Q: The target is an HD domain-containing protein from a Chloroflexota bacterium: MTVPNGEQAAEVLATIPELELIEDAELRSKVVAAWIRAWEMCGVERLDQAIKLAKPVDDPSIGVLHVRSVIRLTTEAARTLRDVYGVEINVDYVAAGAALHDVCKPVEYTAKHPGTPRGDYVHHAITGAAIALEVGLPIEIVHIVAYHSHFGDSVDRSLEGHLVHALDDLSFDAMIRKHSGLSMRQFIAAHH

The starting minibinder is: MTEKEKQAEFLENLKKLYEAFIRANIEIEKNGSKQGKKYAKQLRKDGVVDDKIIIKNQKIVAAL

Predicted structure:
Amino acid sequence: MTVPNGEQAAEVLATIPELELIEDAELRSKVVAAWIRAWEMCGVERLDQAIKLAKPVDDPSIGVLHVRSVIRLTTEAARTLRDVYGVEINVDYVAAGAALHDVCKPVEYTAKHPGTPRGDYVHHAITGAAIALEVGLPIEIVHIVAYHSHFGDSVDRSLEGHLVHALDDLSFDAMIRKHSGLSMRQFIAAHH
Amino acid sequence: MTEKEKQAEFLENLKKLYEAFIRANIEIEKNGSKQGKKYAKQLRKDGVVDDKIIIKNQKIVAAL
Repeated sequence: MTVPNGEQAAEVLATIPELELIEDAELRSKVVAAWIRAWEMCGVERLDQAIKLAKPVDDPSIGVLHVRSVIRLTTEAARTLRDVYGVEINVDYVAAGAALHDVCKPVEYTAKHPGTPRGDYVHHAITGAAIALEVGLPIEIVHIVAYHSHFGDSVDRSLEGHLVHALDDLSFDAMIRKHSGLSMRQFIAAHH
Repeated sequence: MTEKEKQAEFLENLKKLYEAFIRANIEIEKNGSKQGKKYAKQLRKDGVVDDKIIIKNQKIVAAL
């Protein structure tokens, strides 16, 4: 188990301040370690250069804002379901899963090679799940990360997993509208 | 280091990550909590944890 140095941890927390919404400090530390692990695997110099959404809106700084947004959205939604409906839901696991859902976007893009198909082999959901488990996160969070994207549509997601998936879509739709003037559906159709 | 050498090193690191993932998932499936076993089995059944990923990695390296 690799303990991140204080400078790297501070950079992650400065880039994604919503990590403080994870109340369990040990859990938060492992989430930070997962981000550092993904950076080191890919040789990325700065976190805000690492996370791409989709062409043509592939500015990595927008990808960071997407991650930040999903953490805030899912945390508030999880609290609402708990507080208004009385639903049993782990708010910290939601926040941690949201924080890590795109952690391996840099890995996915680095694995690209002219002869290498995009896909399940190096998809960020799979590699992100692997990193989450490697840093010692509970398997419930690994599940959220593995199944957060369209790949997970055929899986019976946990409630935490469903919540992260749904608000990931909403955040992406909002970001695509802002930066392209198109809805997510229009954007996919025009840039497919 | 050349671009081919960088990619090969990256793919070796990715292979090691997947090997650790497979080992950890097996451990949880055997010795974890009831919910842990359920999730670990699901990851294996769906191919998220799959030794075929290692074979795919090796083919990509060979094609560099």

Where do they meet?

A: Two binder helices cover a largely helical target patch including M41, I126, A130, L133, I139 and Y147. All structures and outcomes here come from prediction, not measurement.

Q: Swapped positions are the binder's, and the residues they touch are the target's. Take Q to I at position 7, F to L at 21 and I to L at 60. Q7 grazes T110 and A111, F21 rests on A129, A130 and L133, and I60 on T116 and Y121. What happens to affinity?

A: Predicted affinity drops sharply, with no reliable pose. Leucine may underfill the ring's space.

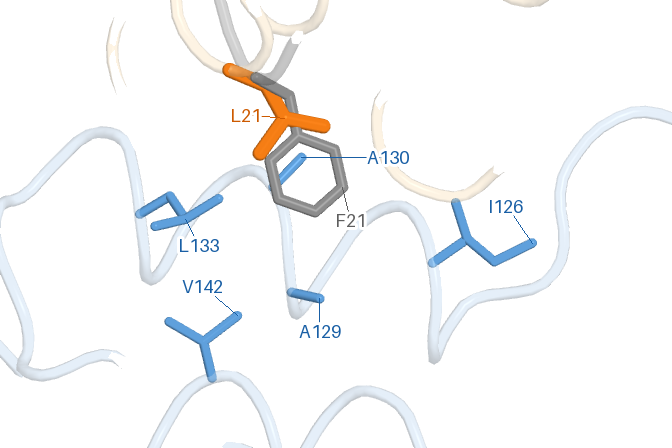
F to L at 21 near target A129, A130 and L133, with old side chains gray, new ones orange and target residues blue. In every panel, a dashed line is a polar contact in that particular model; only those that persist from model to model count as bonds in the text.

Q: Try F to Y at 10 and Q to E at 42. F10 contacts M41, V107, T110 and A111; Q42 hydrogen-bonds to H143 and Y147. Is the effect positive, negative or null?

A: Strongly negative, as modelled. Placement is uncertain, so contacts offer no explanation.

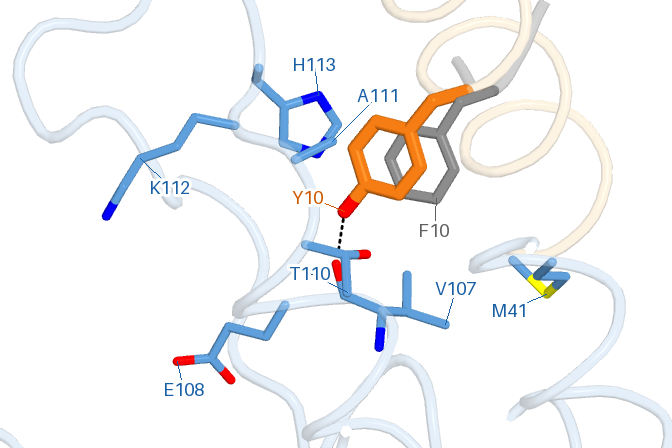
F to Y at 10 near target M41, V107 and T110.

Q: Is Q to L at 7 with F to Y at 10, both beside T110 and A111, a gain-of-binding variant?

A: No, it loses much predicted binding. Without a dependable pose, neither swap can be singled out.

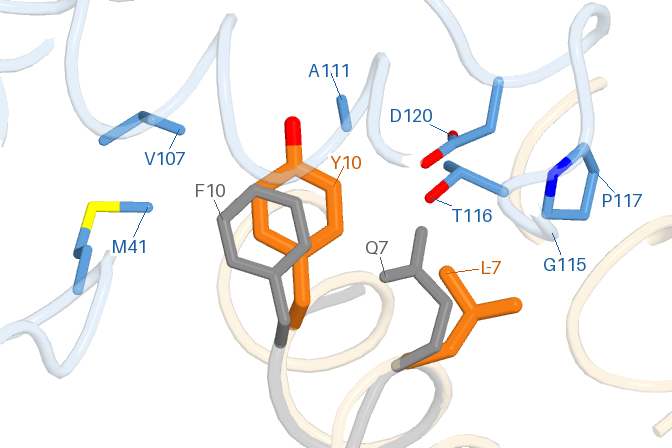
F to Y at 10 and Q to L at 7 near target M41, V107 and A111.

Q: Consider F to N at 10, D to A at 46 and I to Y at 53. F10 lies against M41, D46 hydrogen-bonds to Y147, and I53 brushes Y121. Better or worse than the running best?

A: Far worse in the prediction, and the binder shifts. N10 hydrogen-bonds to target M41, C42 and T110, but A46 hardly reaches Y147 and Y53 finds no stable partner. The new bonds probably cannot repay the lost ring and aspartate bond.

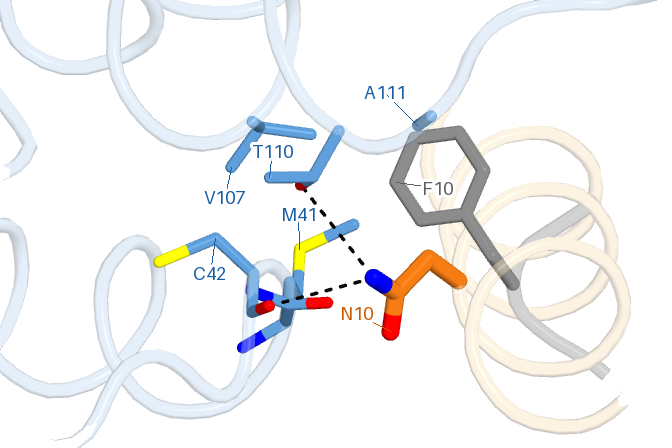
F to N at 10 near target M41, C42 and T110.

Q: How is binding affected by Q to R at 7, F to V at 21 and D to N at 46? The originals touch T110, L133 and Y147, respectively.

A: Very negatively, the model predicts, with no clear pose. Shrinking F21 may again leave a hydrophobic gap.

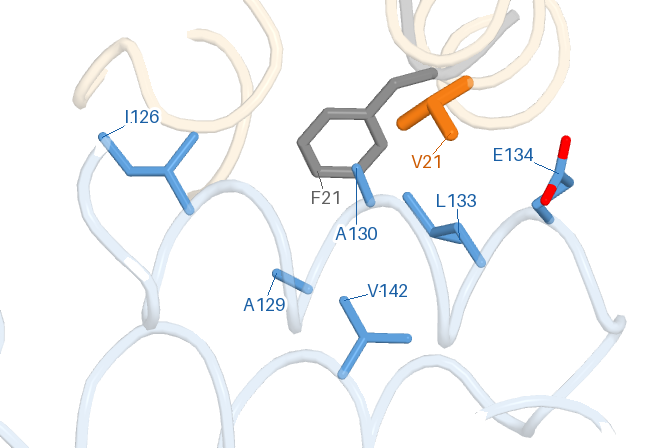
F to V at 21 near target A129, A130 and L133.

Q: Rate L to F at 14 with N to E at 25: helps, hurts or neutral? L14 contacts V122; N25 skims L133 and I139.

A: It hurts predicted binding badly, leaving placement unresolved. The ring might crowd position 14.

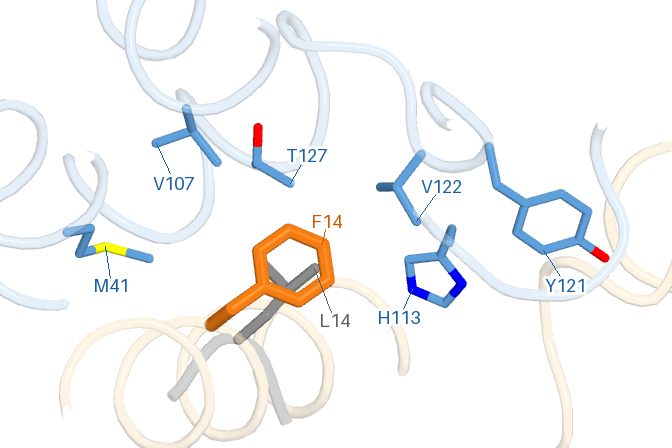
L to F at 14 near target V122 and T127.

Q: What do L to F at 14, L to I at 17 and G to L at 36 do to affinity? L14 meets V122, L17 nestles against M41, A130, I131 and E134, and G36 grazes I139.

A: They lower computed affinity greatly, with no trustworthy pose. Added bulk at 14 or 36 is a possible cause.

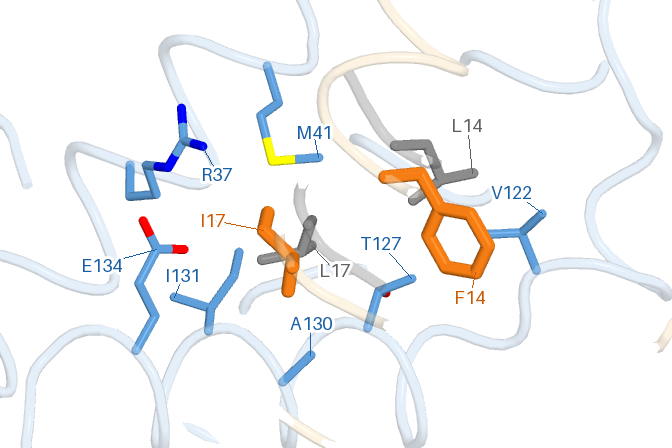
L to I at 17 and L to F at 14 near target M41, V122 and A130.

Q: Take Q to S at 7, Y to Q at 39 and Q to L at 42. Q7 brushes T110, Y39 covers I139, E140 and H143, and Q42 bonds to H143. Positive, negative or null?

A: Heavily negative, by prediction. No pose is convincing; losing the broad ring at 39 may contribute.

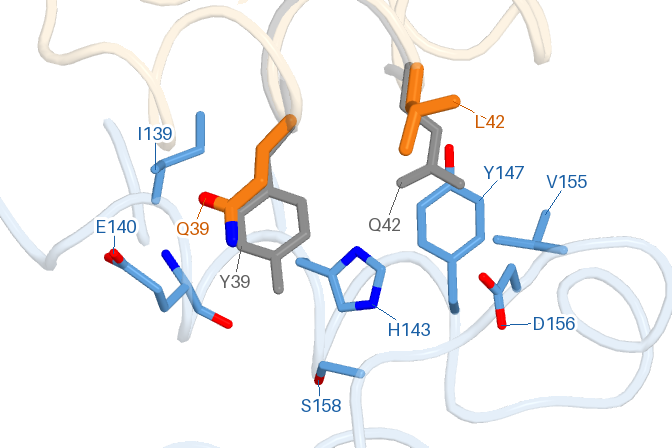
Y to Q at 39 and Q to L at 42, overlaid on the earlier pose, near target I139, H143 and Y147.

Q: Do F to H at 10, F to Y at 21 and K to R at 56 gain binding? The rings contact M41 and L133, respectively, and K56 touches Y121.

A: No, expected binding falls steeply and the pose is uncertain. More polar rings may suit these greasy surfaces poorly in this combination.

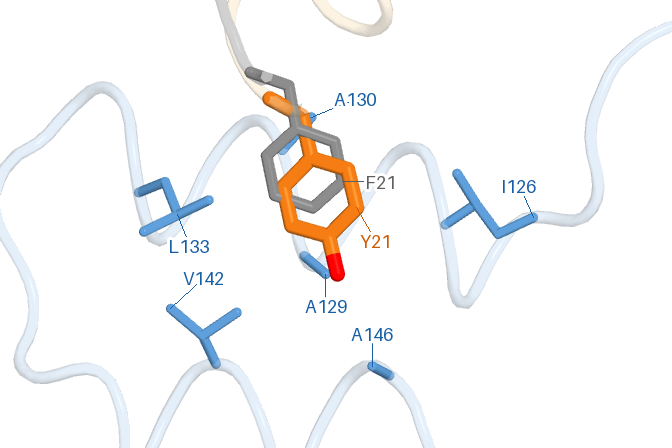
F to Y at 21 near target A129, A130 and L133.

Q: Try Y to K at 18, A to K at 24 and G to A at 47. Y18 lies on I126 and T127 and bonds to Y121's backbone, A24 touches L133, and G47 lacks a regular partner. Better or worse?

A: Better, as predicted, making this the running best. K18 keeps the packing and hydrogen-bonds to T127, K24 stays on L133, and A47 grazes I126. Binder K38 gains a salt bridge to target D156, while binder Q35 loses its bond to E140. Alanine may steady the helix, but no swap earns sole credit.

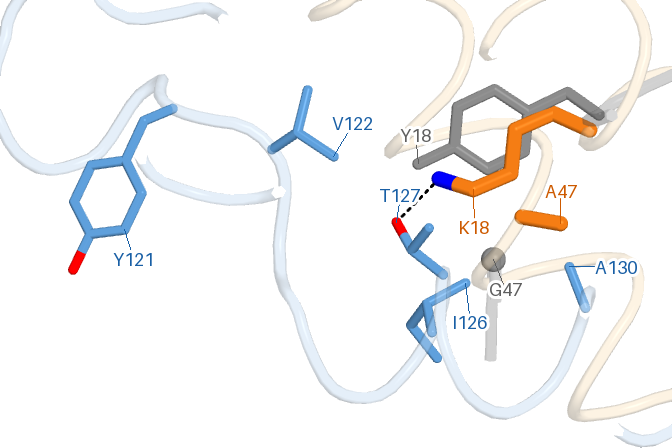
Y to K at 18 and G to A at 47 near target I126 and T127.

Q: From there, how do F to Y at 21 and Q to M at 42 affect binding? F21 contacts A129, A130, L133 and V142; Q42 contacts Y147 and V155.

A: Very negatively, in the model. M42 keeps its contacts, but Y21 loses V142. Its hydroxyl plausibly suits this nonpolar pocket poorly.

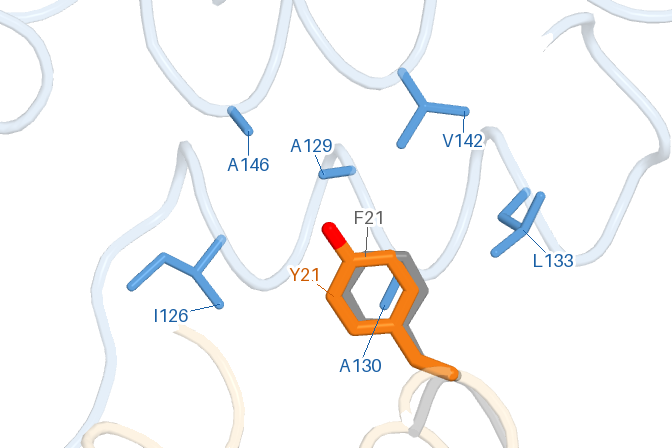
F to Y at 21 near target A129, L133 and V142.

Q: Rate K to Y at 18 with Y to P at 39. K18 bonds to T127; Y39 covers I139, E140 and H143.

A: It hurts predicted binding severely, with no credible pose. Proline is the likelier cause, since it removes a ring and disrupts helical hydrogen bonding.

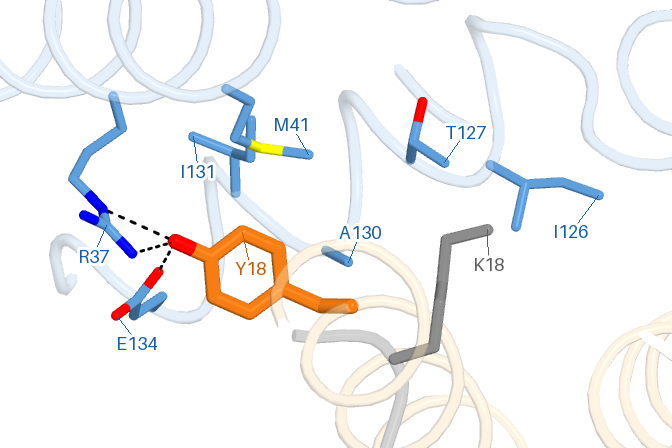
K to Y at 18 near target I126 and T127.

Q: What do K to H at 24, Y to P at 39 and Q to Y at 42 do to affinity? The originals rest on L133, I139 and Y147, respectively.

A: They cut computed affinity sharply. Placement is unresolved, and the helix-breaking proline is again suspect.

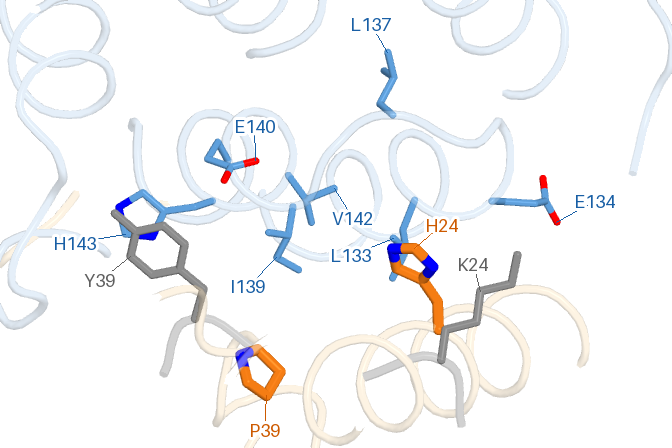
K to H at 24 and Y to P at 39, overlaid on the earlier pose, near target L133, I139 and H143.

Q: Take L to F at 17, I to E at 53 and I to V at 60. L17 contacts M41, A130, I131 and E134, I53 now meets D120 through V122, and I60 meets H113. Positive, negative or null?

A: About null in prediction, so the running best stays. F17 keeps the same partners, E53 disengages, and V60 just reaches G115. Packing at 53 and 60 may be dispensable, or offset by binder Q7 and L11 settling on Y121.

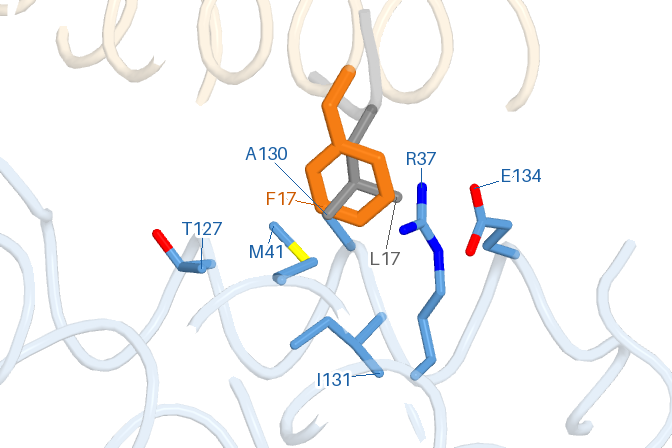
L to F at 17 near target M41, A130, I131 and E134.

Q: Do F to Y at 10 and L to E at 14 gain binding? F10 contacts M41, V107, T110 and A111; L14 contacts V122 and T127.

A: Yes, predicted binding improves, and both carry forward. Y10 keeps T110 and A111, while E14 hydrogen-bonds to T127, whose hydroxyl may welcome a polar partner. Y10's earlier losses evidently depend on its context.

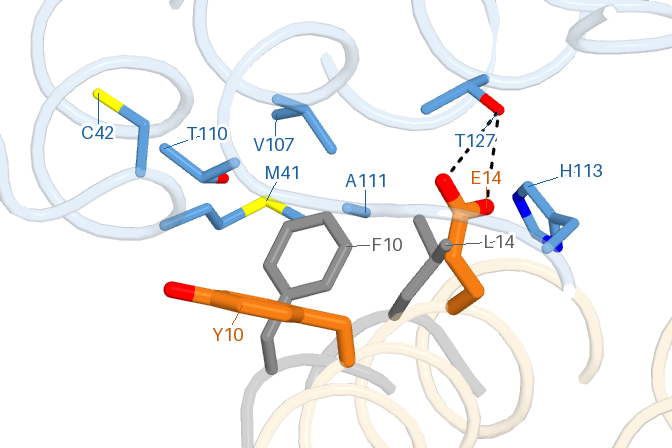
F to Y at 10 and L to E at 14 near target T110, A111 and T127.

Q: Consider K to Y at 18, Q to E at 42 and L to Q at 64. K18 contacts I126 and T127, Q42 contacts Y147 and V155, and L64 has no lasting partner. Better or worse?

A: Better, the model predicts, and all are kept. Y18 packs on I126 and bonds to T127's side chain and backbone, possibly anchoring the helix more firmly. E42 retains V155 and its backbone bond to Y147; Q64 stays free. Binder N13 gains a bond to target R37. Y18 and E42 each appear in earlier losses too, so the combination seems to matter.

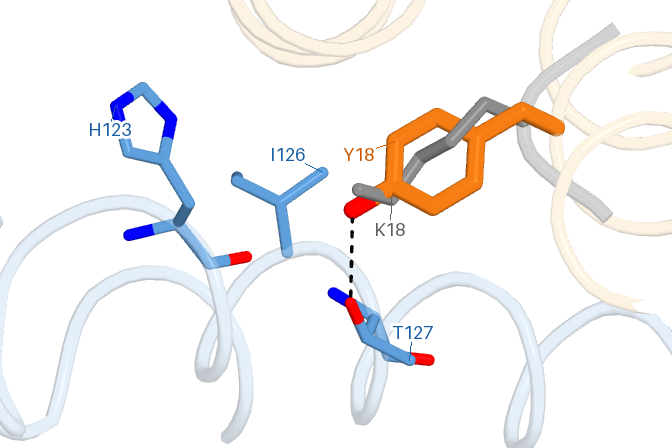
K to Y at 18 near target H123, I126 and T127.

Q: Which design is best overall?

A: That one, predicted to bind far better than the start, with a confidently modelled interface: MTEKEKQAEYLENEKKLYEAFIRKNIEIEKNGSKQGKKYAKELRKDAVVDDKIIIKNQKIVAAQ

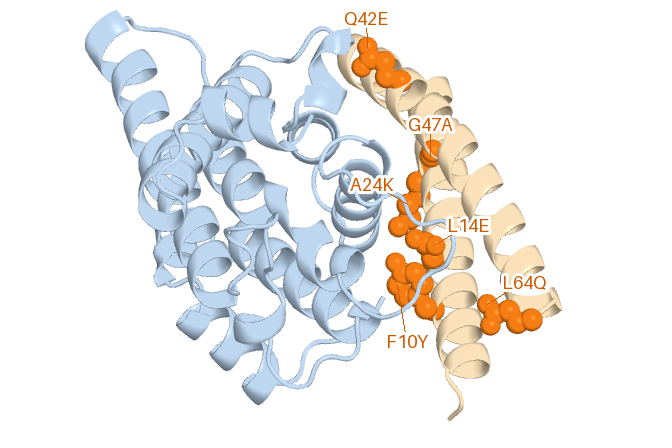
The final complex, with target pale blue, binder pale orange and side chains differing from the start as orange spheres.

Q: What does this target want from a binder?

A: The predictions favor a hydrophobic core: binder L17 against target M41 and I131, F21 against A129, A130, L133 and V142, and Y39 and L43 against I139. They favor an aromatic ring at 10 near M41 and V107, and a residue at 18 that both packs and hydrogen-bonds at T127. Around these sit polar pairs, binder first: N13 with R37, K38 with D156, D46 with Y147 and D50 with H123.

They disfavor designs that shrink F21 or add a hydroxyl to it, put phenylalanine at 14, or replace Y39 with proline or glutamine. Each such swap comes with others, so these cautions remain inferences.